# Redesigning a minibinder against an Acinetobacter DUF1311 domain-containing protein

The target was a DUF1311 domain-containing protein from Acinetobacter.

Target sequence: MKKFLISFLVSCPIIAYADYSTYFNKCSDESTGITSEILDCIGLEIDYQDDRLNKAYKKLQQQLTKSEKLKLRDEQRAWIKTRDRNVNQIYKTQDGTRADINGRSLYLELTMKQANKLERRIK

Starting minibinder: MSKKEEIKEEIKKLREEIEELLEKLEENPDDEELAFKLFMKAVRANRYKRELKGEKAKTPKFLKELVKGPEVGKGIDEDAIKEIKKFLEELE

Predicted complex (target, then binder):
């Protein structure tokens, strides 16, 4: 059984394949639990989920009126501030590699969930 | 040895390992296990490269394609080979 460091840090009650890439699921499953392997898996997935979120944001904007675009922008700015505050709280309260794994895992989970949220709004 | 020098040595080792894996994959491009080994070493090399060069270092296209279904878990094609070779040059 592979270590569940990512599962512990993200607080996911089950292994979920939806909304994370197939790469991330395979990388996590094949990880031996070594910190560098976990950070490798998380790092590339963050790049993917950031791109996914940005694409969803742009595509949703194309369907919106000018006033709706402004509302979406303000909502996204507020969400970014909240995400970053929550991630920074981890770095303030934890040290070393635990903070790195937990902080980046939270960043990943929040970004993936926001990408899901915006994608569900696209018609 | 400084942290930066340690990372540079790790990148050098990874570049050599990726080159060896690529040679084997050029002879057997459909080998999914070998391709995934190469990709994981490339992911680590890219993470170290970003640590040295800052967050403005771009993620290579072949790694971006790795995260998109349904190409995950396949061997490599000629376009991926060209991009891996370009990535290896950037690691020097």
């Amino acid at each position: 059984m592979k270590k569940f460091l990512i599962s512990f840090l993200v607080s996911c009650p089950i292994i979920a394949y939806a909304d994370y890439s197939t790469y991330f699921n395979k990388c996590s499953d094949e990880s031996t639990g070594i910190t560098s392997e976990i950070l490798d898996c998380i790092g590339l997935e963050i790049d993917y989920q950031d791109d996914r979120l940005n694409k969803a944001y742009k595509k949703l904007q194309q369907q919106l009126t000018k006033s709706e675009k402004l509302k979406l922008r303000d909502e996204q700015r507020a969400w970014i501030k909240t995400r970053d505050r929550n991630v920074n709280q981890i770095y303030k309260t934890q040290d070393g590699t635990r903070a790195d794994i937990n902080g980046r895992s939270l960043y990943l989970e929040l970004t993936m969930k926001q990408a899901n949220k915006l994608e569900r709004r696209i018609k | 040895m400084s942290k930066k020098e340690e990372i540079k040595e790790e990148i050098k080792k990874l570049r050599e390992e990726i080159e060896e894996l690529l040679e084997k994959l050029e002879e057997n491009p459909d080998d999914e296990e070998l391709a995934f080994k190469l990709f994981m070493k490339a992911v680590r090399a890219n993470r170290y490269k970003r640590e040295l060069k800052g967050e403005k270092a771009k993620t290579p296209k072949f790694l971006k394609e790795l995260v998109k279904g349904p190409e995950v878990g396949k061997g490599i094609d000629e376009d991926a080979i060209k991009e891996i070779k370009k990535f290896l040059e950037e690691l020097e």

All structures and binding effects here were predicted by a model, and experiments might show something different.

## Round 1: F39->M

With F39->M, the design was predicted to bind more weakly than the starting minibinder. Position 39, in the binder's second helix, made no lasting contact with the target as either phenylalanine or methionine, so the contacts did not explain the loss.

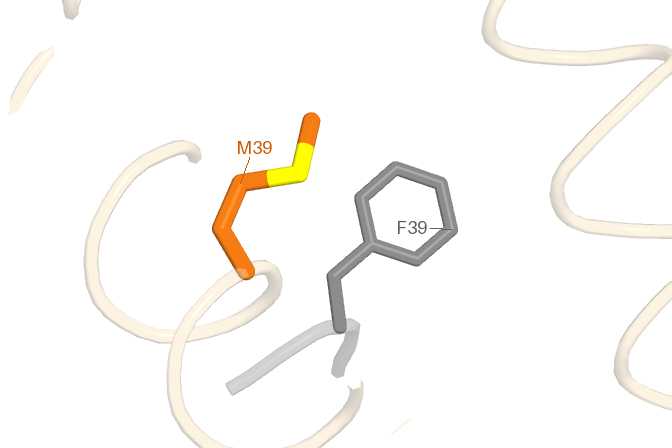
F39->M, with no target residue near enough to draw; close-ups show the old side chain in gray, the new one in orange and target residues in blue. Throughout, dashed lines are the polar contacts of just the one model drawn; the text counts only contacts that most of the models share.

## Round 2: V43->Y/L66->D

V43->Y/L66->D was expected to reduce affinity sharply, and no reliable complex emerged. V43, in the binder's second helix, had rested against target D40 and L44, while L66, in the third, had covered target Y23. Tyrosine may have been too bulky, or aspartate too costly to bury against an aromatic ring, but the effects could not be separated.

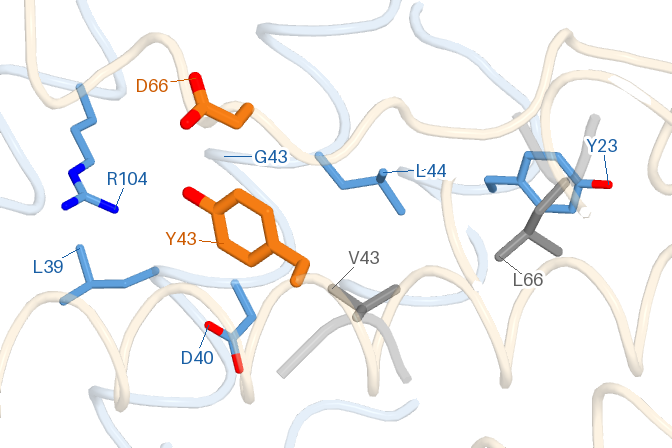
V43->Y/L66->D with target Y23, L39, D40, G43, L44 and R104.

## Round 3: M40->K

Predicted affinity stayed about the same with M40->K, which was not kept. In the binder's second helix, methionine had lain against target Y23 and C27, whereas lysine formed a salt bridge with target E37. Binder L63 also lost touch with target L44. The new charge pair may have roughly offset the lost nonpolar contact.

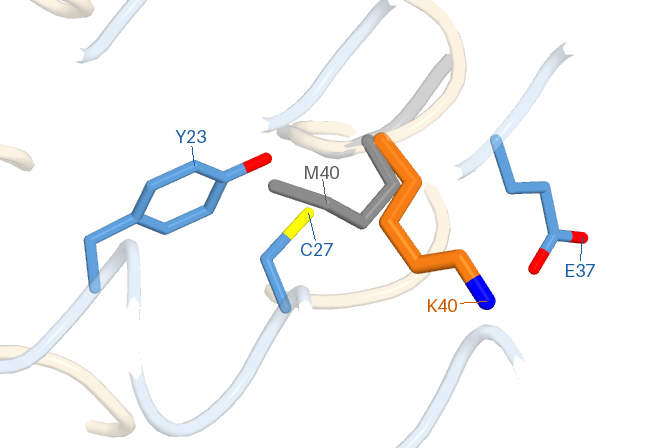
M40->K with target Y23, C27 and E37.

## Round 4: L66->I

The L66->I variant was expected to be a weaker binder. Isoleucine retained leucine's contact with target Y23 and reached target L44 too, and further contacts appeared elsewhere, including a backbone hydrogen bond between binder P70 and target T22. These gains left the result unexplained: a busier interface need not be a better one.

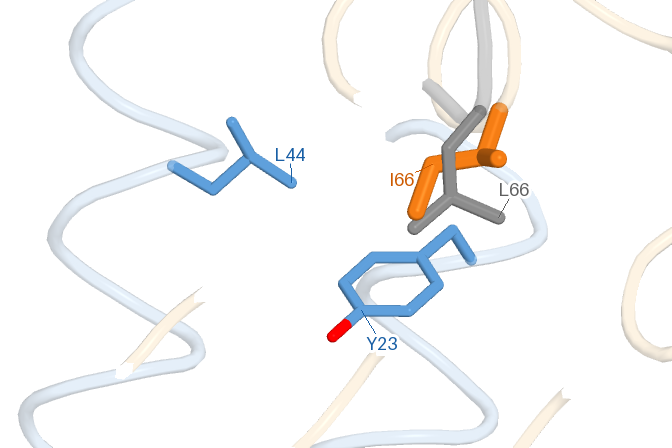
L66->I with target Y23 and L44.

## Round 5: V67->Q

V67->Q was predicted to bind far more weakly, and the model could not place it with confidence. Valine, in the binder's third helix, had sat among target Y23, L44 and Y48. Glutamine is longer and carries an amide that needs hydrogen-bond partners, probably a poor match for this largely hydrophobic patch.

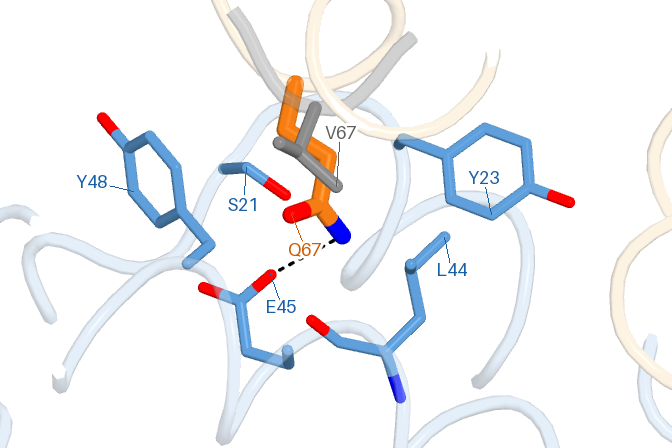
V67->Q with target S21, Y23, L44, E45 and Y48.

## Round 6: M40->L

Substituting M40->L was expected to reduce affinity. Where methionine had met target Y23 and C27, leucine only grazed C27. The shorter, branched side chain seemed to lack methionine's reach and, unlike lysine, had no charge to offer in exchange.

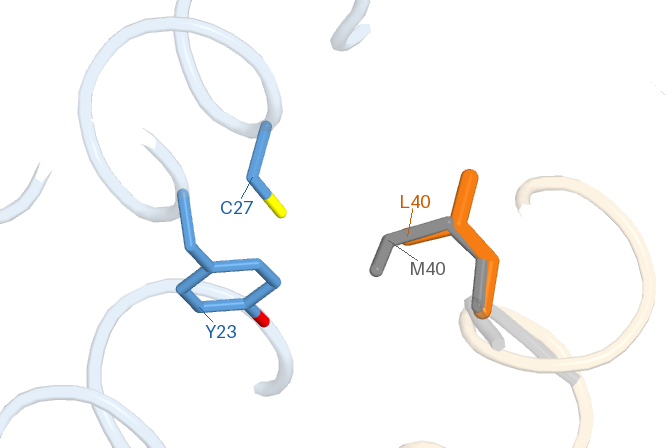
M40->L with target Y23 and C27.

## Round 7: R44->K/K64->N/V67->I/K68->H

Together, R44->K/K64->N/V67->I/K68->H gave what was expected to be a much weaker binder, with no dependable pose. R44, in the binder's second helix, had hydrogen-bonded to target S36 and paired with target D40. In the third helix, K64 had brushed target D51, V67 had occupied the hydrophobic patch, and K68 had lain near the like-charged target K55. Any relief of that repulsion was apparently outweighed, though no single substitution could be blamed.

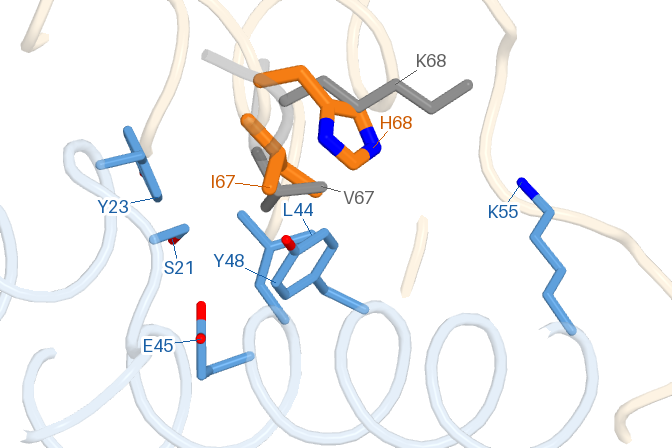
V67->I and K68->H with target S21, Y23, L44, E45, Y48 and K55.

## Round 8: G69->A

G69->A was predicted to bind more tightly and became the running best. Glycine, in the loop after the binder's third helix, had made no persistent target contact. Alanine only skimmed target T22, and binder F36 lost contact with target E30. With so little gained directly, one possible explanation was that alanine, which allows fewer backbone conformations, steadied the loop.

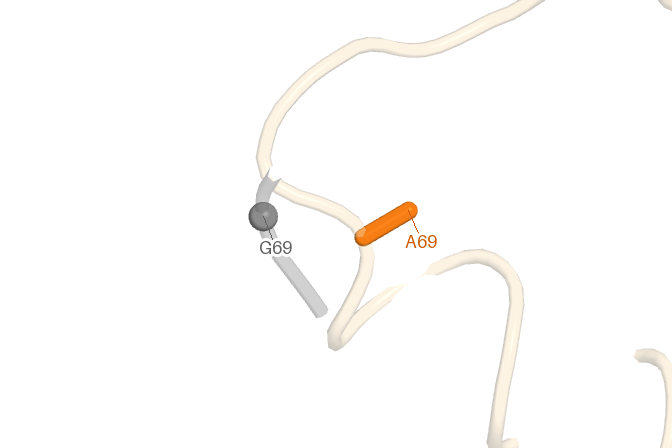
G69->A, with no target residue near enough to draw.

## Round 9: F36->Y/V67->K

Compared with the new running best, F36->Y/V67->K was expected to reduce affinity greatly and yielded no trustworthy complex. F36, in the binder's second helix, had leaned on target K26, and V67 on target Y23, L44 and Y48. A long, charged lysine in that patch was the likelier problem, given the glutamine result, but the added hydroxyl at 36 was not tested alone.

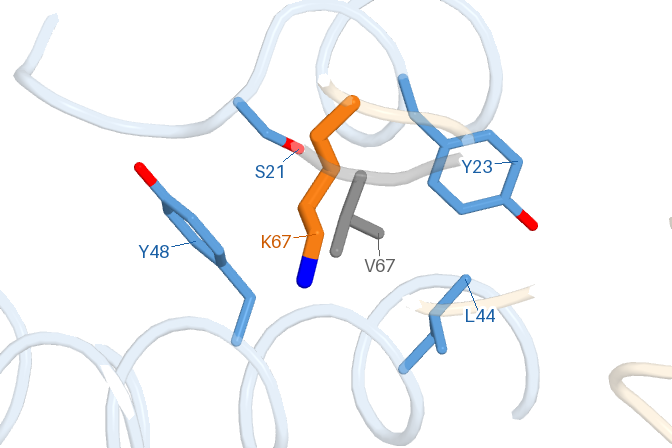
V67->K with target S21, Y23, L44 and Y48.

## Round 10: F39->M/K64->F/V67->A/E71->H

The combination F39->M/K64->F/V67->A/E71->H was expected to be a much stronger binder, and all four substitutions entered the running best. Where K64 had hardly reached target D51, phenylalanine spread across target L44, D47, Y48 and D51. A67 gave up valine's side-chain contacts and instead made backbone-to-backbone hydrogen bonds with target T22 and Y23. M39 now met target Y23, while loop position 71 lost its faint contact with target T22.

Elsewhere, binder F36 gained target Y23 and C27, binder L66 left Y23, and binder R47 lost its contacts with target S36 and L39. The smaller residue at 67 may have let the backbones approach while F64 took over the hydrophobic patch. The gain belonged to the set, which included a substitution, F39->M, that had been unfavorable alone.

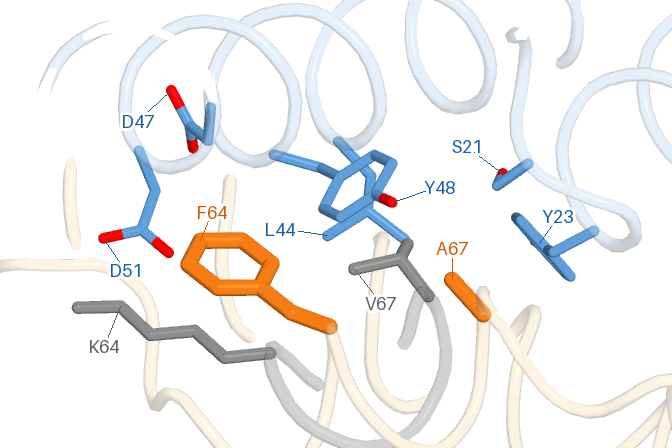
V67->A and K64->F with target S21, Y23, L44, D47, Y48 and D51.

## Round 11: K24->E/R44->K

K24->E/R44->K left predicted affinity essentially unchanged and was not adopted. Position 24, in the binder's first helix, stayed clear of the target. K44 lost arginine's hydrogen bond to target S36 and its salt bridge to target D40, which it only grazed. Binder R47 settled against D40 and may have compensated.

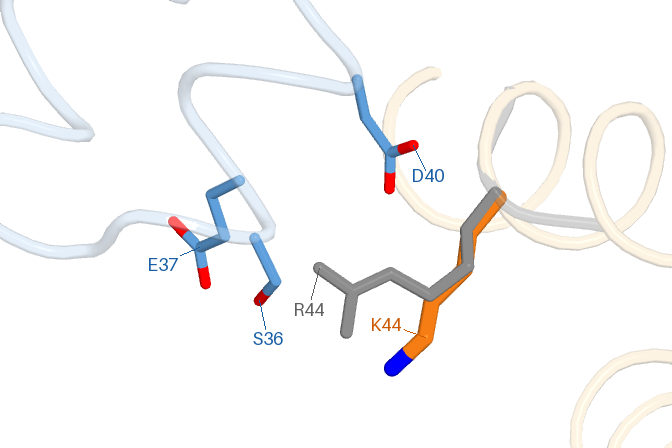
R44->K with target S36, E37 and D40.

## Round 12: M39->F/F64->K/A67->V/E83->D

The design carrying M39->F/F64->K/A67->V/E83->D was predicted to bind much more weakly. Three of these substitutions restored starting residues: F39 lost target Y23, K64 left the surface around target L44 and Y48, and V67 returned to the hydrophobic patch at the expense of the backbone hydrogen bonds. Position 83, in the binder's fourth helix, touched the target in neither form. This supported the value of M39, F64 and A67 as a group.

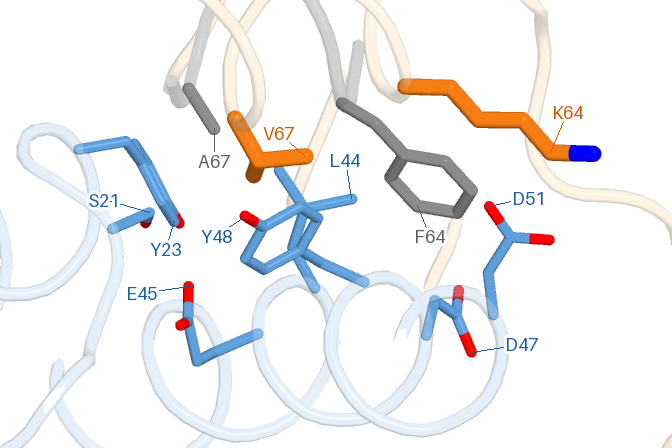
A67->V and F64->K with target S21, Y23, L44, E45, D47, Y48 and D51.

## Round 13: M40->K

On this running best, M40->K was predicted to bind about as tightly and was set aside. Methionine had contacted target Y23 and E37; lysine kept Y23 and formed a salt bridge with E37. Burying a charge pair means stripping water from both partners, which may be why it brought no net advantage.

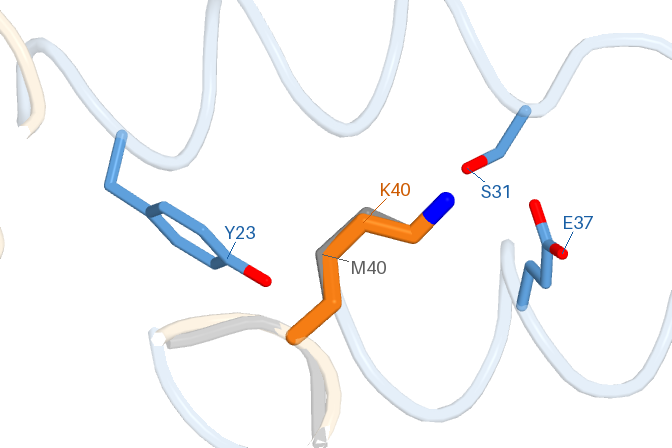
M40->K with target Y23, S31 and E37.

## Round 14: A57->P

A large drop in affinity was predicted for A57->P. Neither residue contacted the target from this position, in the loop between the binder's second and third helices. However, binder R50 lost its salt bridge to target D47, M40 lost target E37, and V43 lost target Y23, although binder T59 and A67 gained contacts. Proline's constrained backbone may have reshaped the loop and shifted the flanking helices.

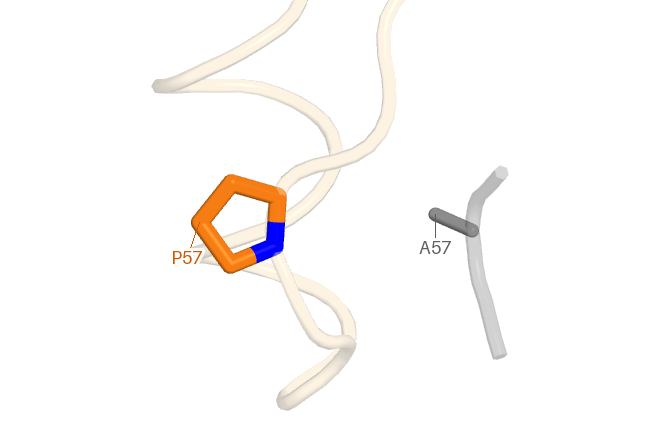
A57->P, with the old binder laid onto the new pose and no target residue near enough to draw.

## Round 15: P70->E

P70->E was expected to make a far weaker binder. Proline, in the loop after the binder's third helix, had only brushed target T22, while glutamate lay against target Y23. The contacts offered little explanation, especially as a close approach of like charges, binder E33 and target E30, disappeared. Proline's rigidity may have mattered more than anything it touched.

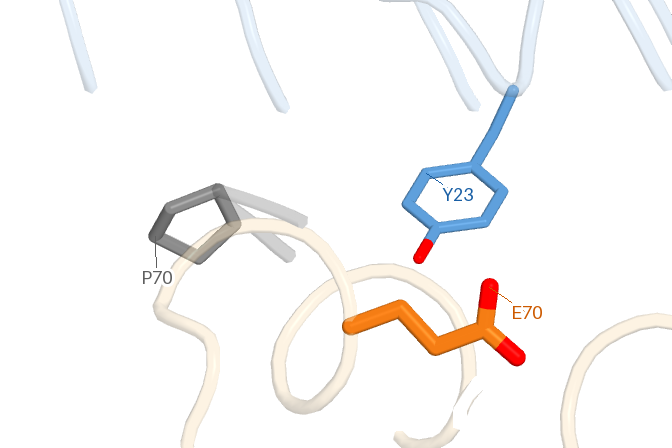
P70->E with target Y23, the old binder laid onto the new pose.

## Round 16: V43->W/R44->W/R47->K/P70->Y

With V43->W/R44->W/R47->K/P70->Y, the design was predicted to bind far more weakly, and its placement was uncertain. Binder V43 had fitted against target Y23, D40 and L44, both arginines had formed salt bridges with target D40, and P70 had grazed target T22. Adjacent tryptophans could have crowded the interface while the arginines and the loop's proline were lost, but their separate effects were unknown.

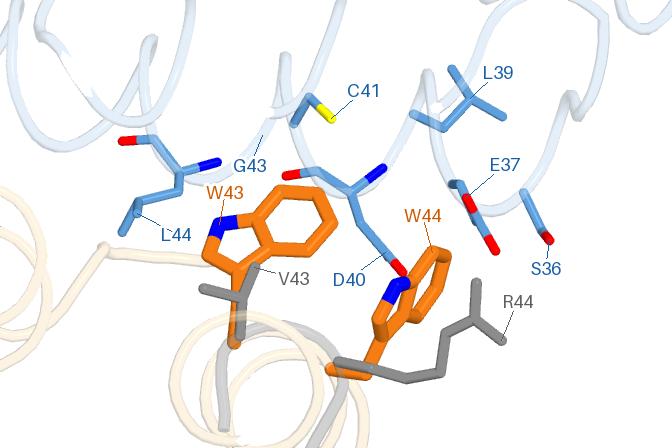
R44->W and V43->W with target S36, E37, L39, D40, C41, G43 and L44, the variant laid onto the earlier design's pose.

## Round 17: M39->F/F64->K/K68->G/V72->M

Little change in affinity was expected from M39->F/F64->K/K68->G/V72->M, so the running best stood. K64 gave up target L44 and Y48 but formed a salt bridge with target D51, and F39 now reached target L44 as well as Y23. G68 kept only a trace of lysine's contact with target Y48, while M72, in the following loop, held target T22 and Y23 but lost K26. Binder R47 also regained target S36 and L39. Losses and gains appeared to balance.

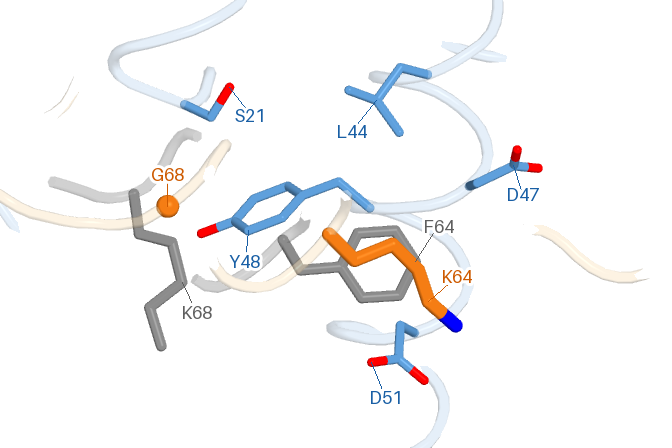
F64->K and K68->G with target S21, L44, D47, Y48 and D51.

## Round 18: F64->K

On its own, F64->K was expected to reduce affinity substantially. Lysine touched target D47 and paired with D51 but abandoned L44 and Y48, and several contacts from the binder's second helix slipped. This isolated the value of F64: a salt bridge apparently could not replace its hydrophobic coverage. The accompanying substitutions in round 17 had presumably made up the difference.

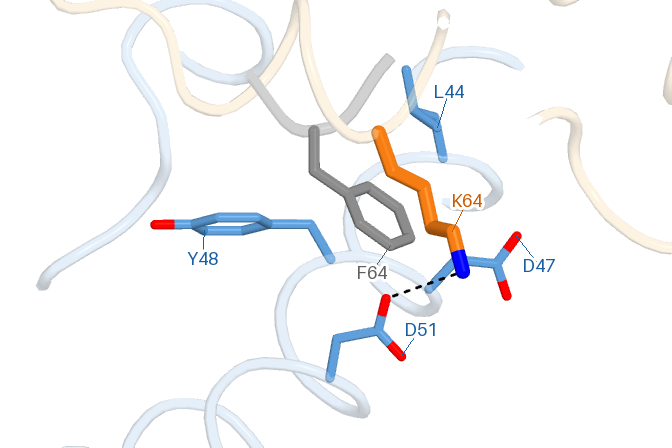
F64->K with target L44, D47, Y48 and D51.

## Round 19: A42->L/L66->I

A42->L/L66->I was expected to enhance affinity, and both substitutions joined the running best. Neither position, in the binder's second and third helices respectively, held a contact with the target before or after, and binder M40 and V72 lost target Y23. Better packing within the binder was a possible, unconfirmed explanation. L66->I had been unfavorable in round 4, when that position touched the target, but its own contribution here was unknown.

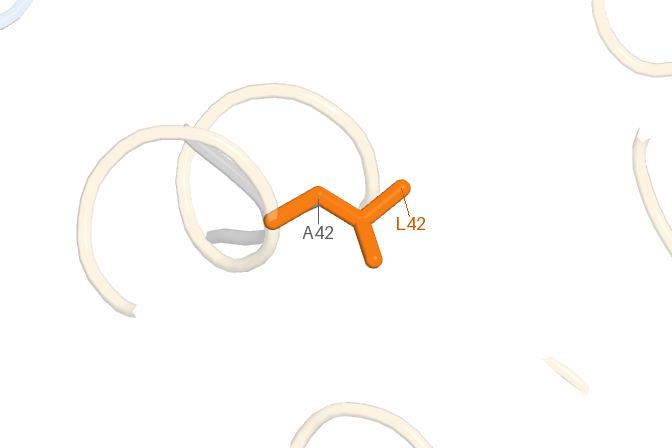
A42->L, with no target residue near enough to draw.

## The final design

The best design overall came from round 19 and carried F39->M/A42->L/K64->F/L66->I/V67->A/G69->A/E71->H. It was predicted to bind far more tightly than the start, with a confidently modelled interface.

Final minibinder: MSKKEEIKEEIKKLREEIEELLEKLEENPDDEELAFKLMMKLVRANRYKRELKGEKAKTPKFLFEIAKAPHVGKGIDEDAIKEIKKFLEELE

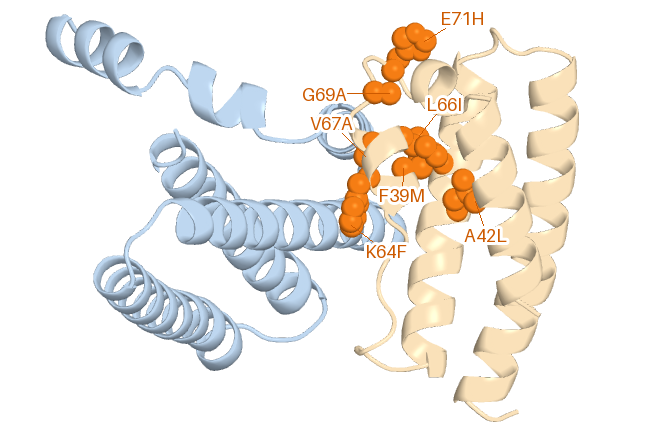
The final complex, with the target in pale blue, the binder in pale orange and side chains that differ from the start as orange spheres.

## What this target wants from a binder

The predictions favored hydrophobic cover for target Y23, L44 and Y48. Binder F36, M39 and V43 gathered around Y23, L63 met L44, and aromatic F64 spanned L44 and Y48. Alongside F64, they favored a small residue at 67, where alanine accompanied backbone hydrogen bonds to target T22 and Y23. At binder position 40, long, flexible methionine or lysine did better than leucine.

The target's acidic residues were met by basic and polar partners: binder R44 and R47 at D40, R50 and T59 at D47, and K61 at D51. Not all were indispensable, since a variant with lysine at 44 held its ground. In the binder's loops, the predictions preferred alanine to glycine at 69, proline to glutamate at 70, and alanine to proline at 57.

The choices to avoid, by these predictions, were long polar or charged residues at 67, an uncompensated loss of F64 and, on evidence only from combined substitutions, large aromatics at 43. Because a substitution's effect could depend on its neighbors, the favored residues were best taken as a set.